Client: The target is a DRTGG domain protein from Desulfococcus: MKISRIQELLEARYLTGEAFQDRSIWSACGGELVAEILKSADKDCVLLTGLTTSEVVRLGIIAEVGCIVFVRGRRVDRGVIDAAAECRLPLLSTSLPLFVACGQLYMDGLRGFAESW

My starting antibody Fv is: VH: QVQLLESGGKLVKPGGSLRLSCAASGFTSSKYALIWIRQAPGKGLEWISYIAGRRNGKIYADSLMGRFTISRDNAKNSLYLQMNSLRTEDTAVYYCARLELIRNPDVSKVLIIDHWGQGTLVTVSS VL: DIVMTQSPLSLPVTPGEPASISCRSSQSFDYDNPYNNHEWYLQKPGQSPQLLIYLISNRFSGVPDRFSGSGSGTDFTLKISRVEAEDAGVYYCMQAYLGPMTFGGGTKVEIK

Folding the sequences together gives this model.
């Protein structure tokens, strides 16, 4: 799934990284706790979260996630956006709640990175 | 054989600038995260910076943000550290190192520092 | 910031005897997390550091079984069941969380 498709499905806007909209996403991870996200995040995933802290961007860099989608239309500090932009990590924002956003990507064929079910 | 070789360490006056290089051999450096770690004379180890393998994502120690810049050149299989506004407390042996992802049955992945360079000495003094 | 406190700072040991090094962190982290990891490194005289133990108790490839790690919460221990001359050097514990890596101050093991 391309980031552009994720953007369309979630009615999201780019905070940064629109130039990378053709990047392929292979899995999805959603969470509201850093510890749970750390266990679930993987290479080339979309990370959906309500956490807007610099820790989330650092997690995305280390795990090499494909992009991050901030849910519930939460405001994201410019410093967080600039850090991600410098690292070519796309950040998106959707007004959807976490469960709904994850559900829409799931219905379009994305799955978690855990072993197949 | 995996090897990392630092170079460019020398004596520099306070306020000066210096670029360190790290030549990687025996592996494709763009597939790995690489880091800089320093050790002041007679002191312990201090992490400085991180650069991701594929997308050049960068993380810096908070105390050094803004003065140091990590970069890589995939064509030369090399890592760099640009150091500006040097201070006497920056005097140290500087190591480049490789992070490796080890598969663990219980956790699926564990990050370790599996290879270190030999270090290059930077001295900041009047 | 996480502070890693090692003890003792210096440990003279007779060859063949056991050694124990303690490491205490200022914060407790979930060790099941691949980005929240506790490790031990050895820096032999004149050499770069080398990995001994990762994820509290796992020996790295090629590390002798006389080295063992244990711990939980904030308290971690490296044990050497029978010290050999080649084990001399400075031992560092390390804990990481989301990029920042924090090393202990080191424990110098000297062979008498």
């Amino acid at each position: 799934m391309k980031i552009s498709r994720i953007q369309e499905l979630l009615e999201a806007r780019y905070l940064t990284g629109e130039a990378f909209q053709d990047r392929s996403i292979w899995s999805a991870c959603g969470g509201e706790l850093v510890a749970e996200i750390l266990k679930s995040a993987d290479k080339d995933c979309v990370l959906l979260t309500g956490l807007t802290t610099s820790e989330v961007v650092r997690l995305g860099i280390i795990a090499e996630v494909g992009c991050i989608v901030f849910v519930r239309g939460r405001r994201v500090d410019r410093g967080v956006i600039d850090a991600a932009a410098e690292c070519r990590l796309p950040l998106l924002s959707t007004s959807l709640p976490l469960f709904v956003a994850c559900g829409q990507l799931y219905m379009d064929g994305l799955r978690g990175f855990a072993e197949s079910w | 054989q995996v090897q990392l070789l630092e170079s460019g360490g020398k004596l520099v006056k306070p306020g000066g600038s210096l670029r360190l290089s790290c030549a990687a051999s025996g592996f494709t450096s763009s597939k790995y995260a690489l880091i800089w770690i320093r050790q002041a004379p007679g002191k312990g180890l201090e992490w400085i910076s991180y650069i991701a393998g594929r997308r050049n994502g960068k993380i810096y120690a908070d105390s050094l943000m803004g003065r140091f810049t990590i970069s890589r050149d995939n064509a030369k299989n090399s890592l760099y550290l640009q150091m500006n506004s040097l201070r006497t407390e920056d005097t140290a042996v500087y190591y480049c190192a490789r992070l490796e992802l080890i598969r663990n049955p219980d956790v699926s992945k564990v990050l370790i520092i599996d290879h270190w360079g030999q270090g290059t000495l930077v001295t900041v003094s009047s | 910031d996480i502070v890693m406190t090692q003890s003792p700072l210096s440990l003279p040991v007779t060859p063949g005897e056991p050694a124990s090094i303690s490491c205490r962190s200022s914060q407790s982290f979930d060790y099941d997390n691949p980005y929240n990891n506790h490790e031990w490194y050895l820096q032999k005289p004149g050499q770069s550091p080398q990995l001994l133990i990762y994820l509290i108790s796992n020996r790295f490839s090629g590390v002798p079984d006389r080295f063992s790690g244990s711990g939980s919460g904030t308290d971690f221990t490296l044990k050497i069941s029978r010290v050999e001359a080649e084990d001399a050097g400075v031992y560092y514990c390390m804990q990481a969380y989301l990029g920042p890596m924090t090393f202990g101050g080191g424990t110098k093991v000297e062979i008498k």

How does it sit?

Consultant: VH Tyr50, Ile59 and Leu111 gather around target Ile62. VH Arg54 and Arg55 form salt bridges with target Asp44, while VL Tyr35 and Leu98 cover target Leu38. All structures and binding effects here are computed estimates, not measurements. Numbering is sequential along each chain, and residues without a VH or VL label belong to the target.

Client: The first design combines VH V107G with VL Y97R and P100L. The valine has no steady contact, the tyrosine rests on Glu55, and the proline grazes Arg58. Is it predicted to bind less well than the start?

Consultant: No, it is predicted to bind far better and becomes the current lead. VL Arg97 forms a salt bridge with Glu55, despite nearby Arg58, and VL Leu100 lies against Arg58. VH Gly107 makes no contact. Charge pairing and fuller packing may both contribute.

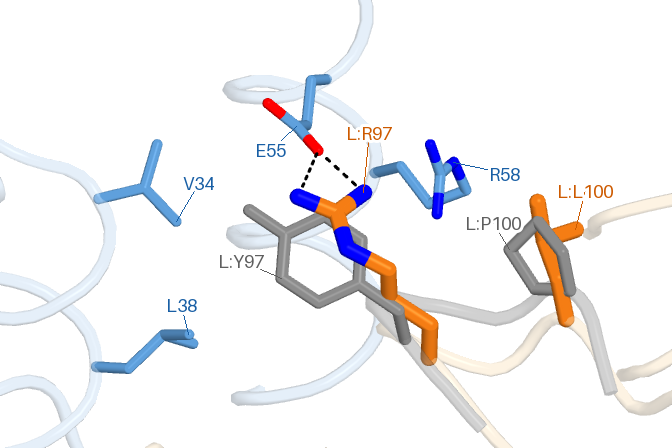
VL Y97R and P100L near Glu55 and Arg58, with old side chains gray, new ones orange and target residues blue. Only one of the repeated predictions is pictured each time, with dashes for its possible hydrogen bonds; the discussion ignores those that don't recur across predictions.

Client: Next come VH A52V, I59L and R103V with VL R97K. The alanine skims Ile61 and Glu64, the isoleucine covers Arg58, Ile61 and Ile62, and the arginines pair with Asp42 and Glu55, respectively. Beneficial, detrimental or neutral?

Consultant: Detrimental, by prediction. VH Val52 picks up Ile61 as VH Leu59 releases it. Both arginine salt bridges disappear, as does the one from VH Arg54 to Glu64, which probably outweighs any new packing.

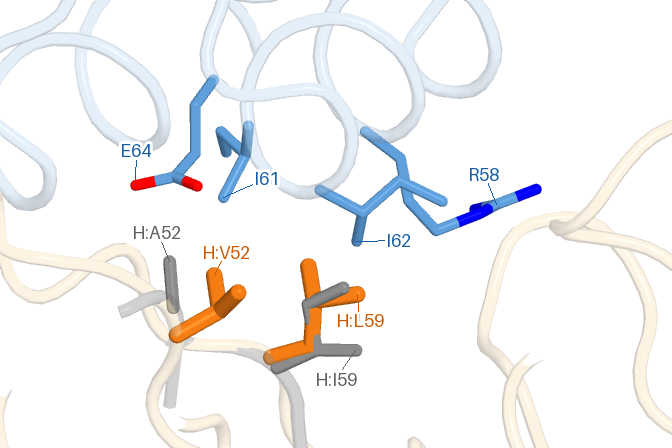
VH I59L and A52V beside Arg58, Ile61, Ile62 and Glu64.

Client: With VH K58T and S108L, would modelled binding be weaker or stronger? The lysine brushes Ile61 and Cys87; the serine has no partner.

Consultant: Probably neither; predicted binding is roughly equal, so the lead stays. VH Thr58 is similarly peripheral, and VH Leu108 finds no steady contact. Gains and losses elsewhere may cancel.

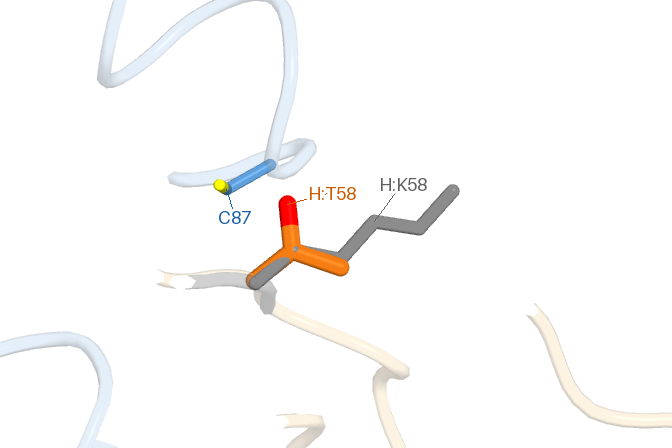
VH K58T beside Cys87.

Client: Consider VH S29F with VL P34D, Y35F and A96D. The proline touches Leu38 and Lys39, the tyrosine Leu38, Ile62 and Ala63, and the others nothing steadily. Would you expect a looser hold?

Consultant: No, the modelled hold tightens, making this the current lead. VL Asp34 keeps Leu38, VL Phe35 keeps Ile62, and the other two remain out of contact. The contacts thin out, so they don't explain the gain.

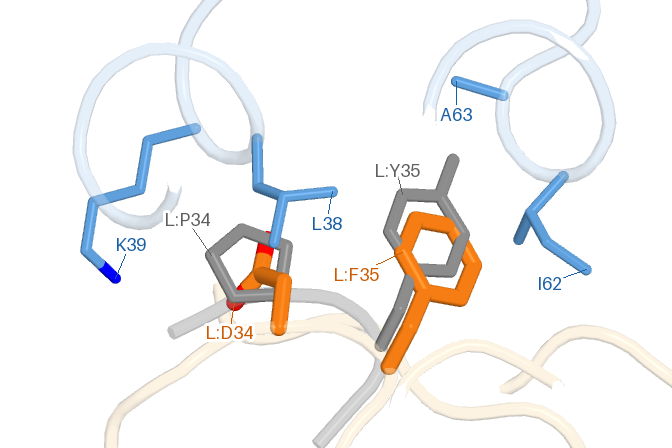
VL Y35F and P34D with Leu38, Lys39, Ile62 and Ala63.

Client: Do VH G57A and K109S improve predicted binding? The glycine lightly touches Ile61 and Cys87, and the lysine skirts Leu38, Lys39 and Ala41.

Consultant: No, predicted binding declines. VH Ala57 settles against Ile61 and Cys87, but VH Ser109 loses touch, and VH Asn56 gives up Glu86 and Arg88. The loop may need glycine's flexibility, or the lysine's reach may matter.

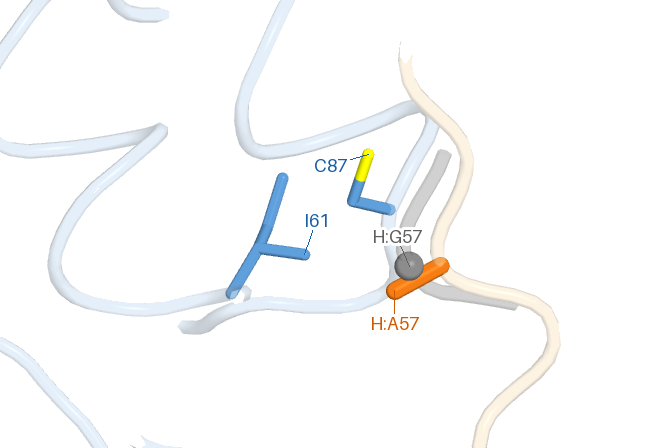
VH G57A near Ile61 and Cys87.

Client: Is VH R55L with VL D32N and L98N an upgrade or a downgrade? The arginine contacts Arg23 and pairs with Asp44, and the aspartate grazes Lys39. The leucine lies on Leu38 and Glu55, its backbone bonded to Arg58.

Consultant: A large predicted downgrade. VH Leu55 cannot form the salt bridge, and VL Asn32 stays marginal. VL Asn98 hydrogen-bonds to Glu55 but leaves Leu38. Losing both a charge pair and hydrophobic cover is the likely cost.

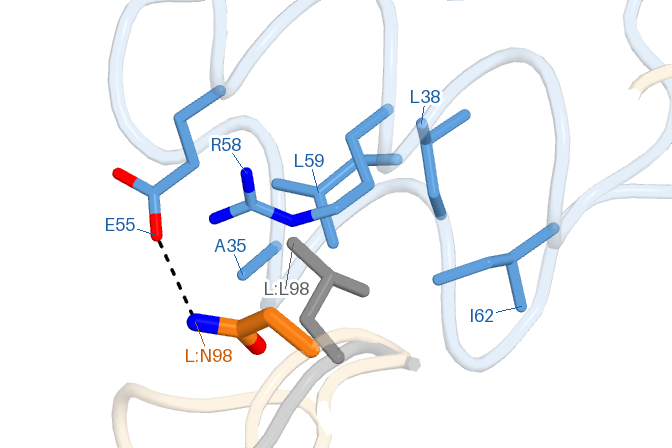
VL L98N among Leu38, Glu55, Arg58 and Leu59.

Client: VH N104E and S108L replace residues with no steady contacts. Is this design predicted to bind less well than the current lead?

Consultant: No, it is expected to bind better and takes over as lead. VH Leu108 now rests on Leu38 and Lys39, while VH Asp106 pairs with Lys39 and VH Lys109 bonds to its backbone. VH Glu104 makes no contact. Since VH S108L found no partner earlier, its usefulness probably depends on its surroundings.

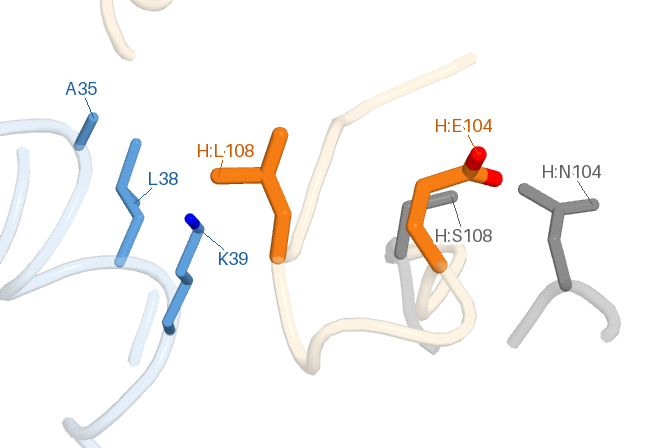
VH S108L and N104E with Ala35, Leu38 and Lys39.

Client: Choose a label for VH A52S with K58T: beneficial, detrimental or neutral. Both old residues brush Ile61, the lysine also Cys87.

Consultant: Neutral in the predictions, so neither is kept. VH Ser52 meets Glu64, as do the backbones of VH Gly53 and Arg54, while VH Thr58 stays peripheral. The new hydrogen bonds may merely repay the cost of displacing water.

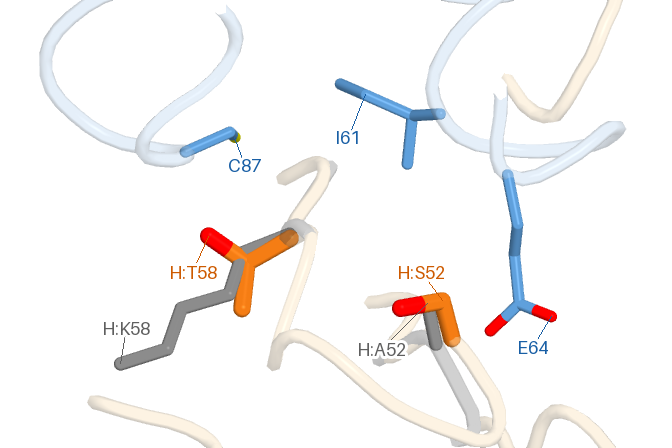
VH A52S and K58T with Ile61, Glu64 and Cys87.

Client: Suppose VH A52S comes with VL H38L instead, replacing a histidine that has no target contact. Weaker or stronger?

Consultant: Weaker, the predictions suggest. VH Ser52 only skims Ile61 and Glu64, and VL Leu38 has no partner. Hydrogen bonds from VL Tyr31 to Glu55 and VL Arg97 to Arg58 vanish, suggesting an indirect effect of the combination.

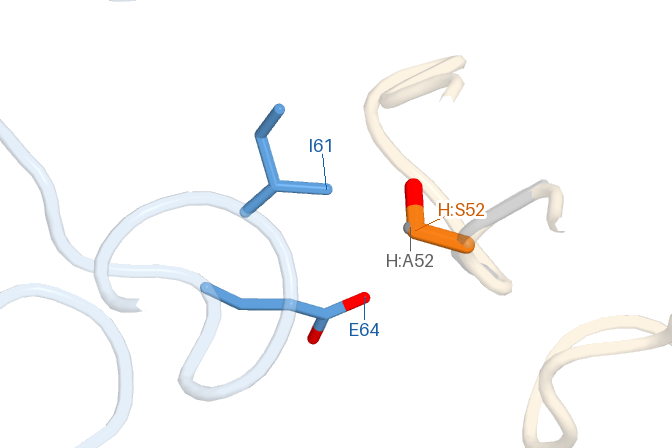
VH A52S near Ile61 and Glu64.

Client: Would you expect VH G53K, R103I and D106E with VL D32W to loosen the hold? The glycine grazes Glu64, the arginine rests on Phe113, and VH Asp106 pairs with Lys39. VL Asp32 touches Leu33 and hydrogen-bonds to the backbone of Val34 and Ala35.

Consultant: Yes, the computed hold loosens. VH Lys53 pairs with Glu64 and VH Glu106 retains Lys39, but VH Ile103 leaves Phe113 and VL Trp32 loses the backbone bonds. Aspartate plausibly caps the start of that target helix, which tryptophan cannot do.

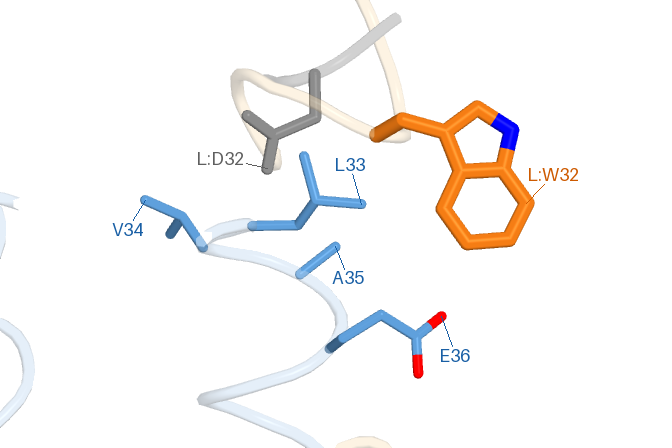
VL D32W beside Leu33, Val34, Ala35 and Glu36.

Client: Do VH Y50V, A52L and R103Y with VL L98Q improve on the lead? The tyrosine covers Ile61 and Ile62, the alanine brushes Ile61, and the arginine meets Phe113. The leucine contacts Val34, Leu38, Glu55 and Arg58.

Consultant: No, predicted binding falls sharply, and the antibody shifts. VH Leu52 reaches Ile61, Ile62 and Glu64, but VH Val50, Tyr103, Asp106 and Leu108 lose their contacts. VL Gln98 keeps only Leu38 and Arg58. Disrupted hydrophobic packing probably contributes.

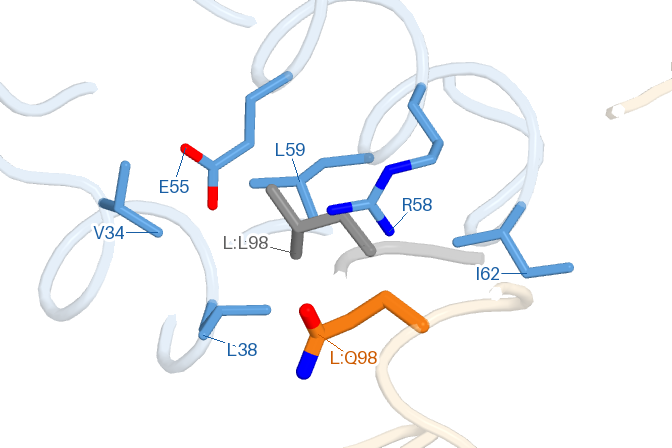
VL L98Q among Val34, Leu38, Glu55 and Arg58.

Client: Take VH L111V with VL D32V and L100D. The leucines sit on Ile62 and Arg58, respectively, and the aspartate holds the Val34 and Ala35 backbone. Upgrade or downgrade?

Consultant: A steep downgrade, as modelled. VH Val111 hardly reaches Ile62, VL Val32 loses the hydrogen bonds, and VL Asp100 touches Arg58 without forming a salt bridge. Shorter reach and a missing helix cap are plausible causes.

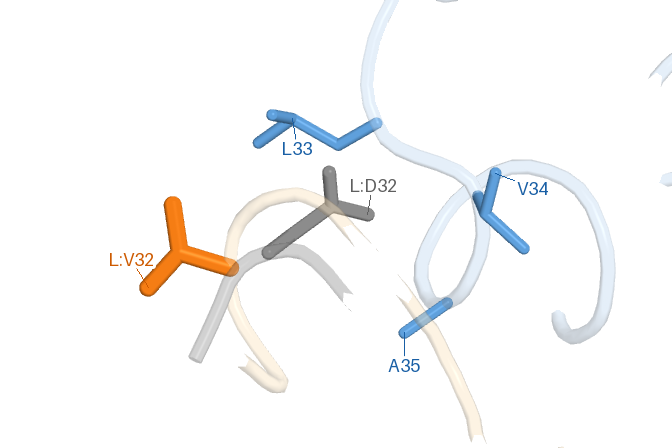
VL D32V beside Leu33, Val34 and Ala35.

Client: Is a design with VH G53N, D106Q and K109H expected to bind less well? The glycine skims Glu64, the aspartate pairs with Lys39, and the lysine bonds to the backbone of Leu38, Lys39 and Ala41.

Consultant: Yes, far less well by prediction. VH Asn53 stays marginal, VH Gln106 and His109 lose contact, and the antibody repositions, with VH Leu108 lifting away. The two charged residues likely anchor this loop.

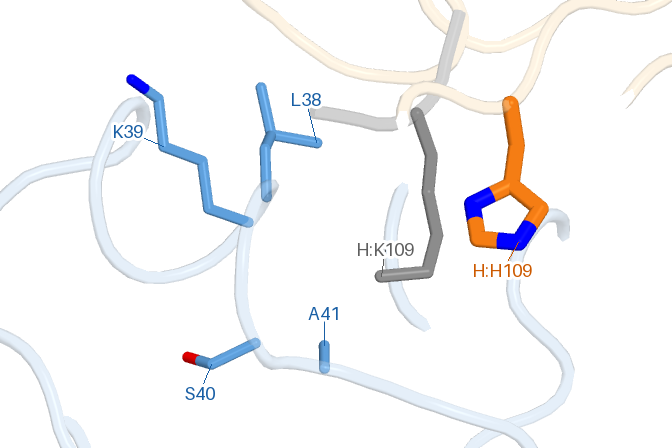
VH K109H near Leu38, Lys39, Ser40 and Ala41.

Client: How would you label VH K58T with VL N33G and H38L? Only the lysine touches the target, faintly, at Ile61 and Cys87.

Consultant: Neutral for predicted binding, so the lead stands. VH Thr58 keeps those faint contacts, and neither VL replacement makes any. VL Leu98 adds Leu59 and Ile62, apparently to little effect.

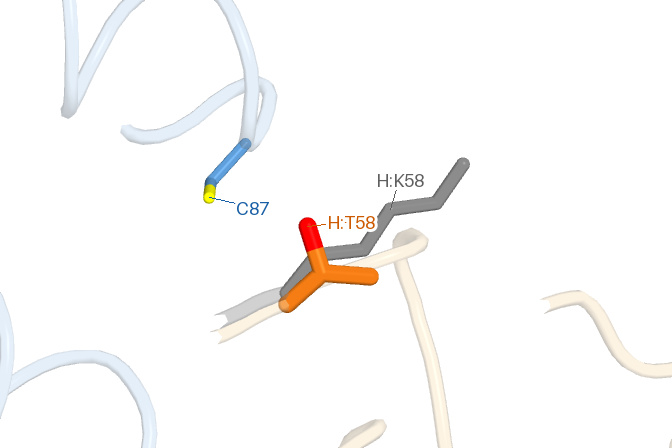
VH K58T next to Cys87.

Client: Which design is best overall?

Consultant: The one carrying VH S29F, N104E, V107G and S108L with VL P34D, Y35F, A96D, Y97R and P100L. It is predicted to bind far better than the start: VH: QVQLLESGGKLVKPGGSLRLSCAASGFTFSKYALIWIRQAPGKGLEWISYIAGRRNGKIYADSLMGRFTISRDNAKNSLYLQMNSLRTEDTAVYYCARLELIREPDGLKVLIIDHWGQGTLVTVSS VL: DIVMTQSPLSLPVTPGEPASISCRSSQSFDYDNDFNNHEWYLQKPGQSPQLLIYLISNRFSGVPDRFSGSGSGTDFTLKISRVEAEDAGVYYCMQDRLGLMTFGGGTKVEIK

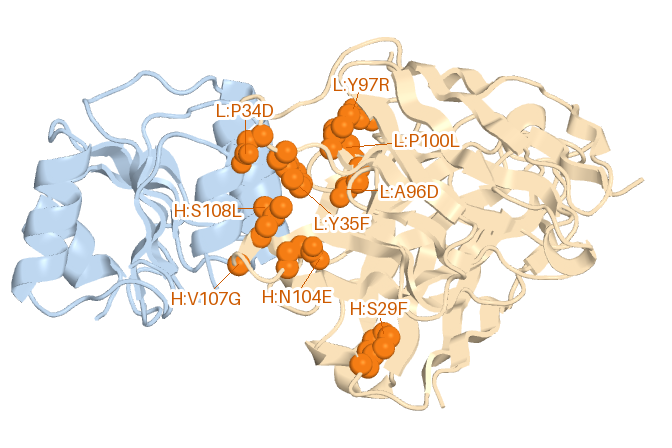
The final complex, with the target pale blue, the binder pale orange and changed side chains as orange spheres.

Client: What does this target want from a binder?

Consultant: The predictions favor hydrophobic cover over two patches: VH Tyr50, Ile59 and Leu111 with VL Leu100 across Arg58, Ile61 and Ile62, and VH Leu108 with VL Phe35 and Leu98 around Leu38.

Around those patches, they favor matched polar groups: VH Arg54 and Arg55 facing Asp44, VH Asp106 facing Lys39, and VH Lys109 and VL Asp32 bonding to the backbone at opposite ends of one helix.

They disfavor designs that shrink the hydrophobic side chains, make them polar or remove the charged anchors, even when new contacts appear elsewhere. Because the replacements come in groups, each position's share remains an inference.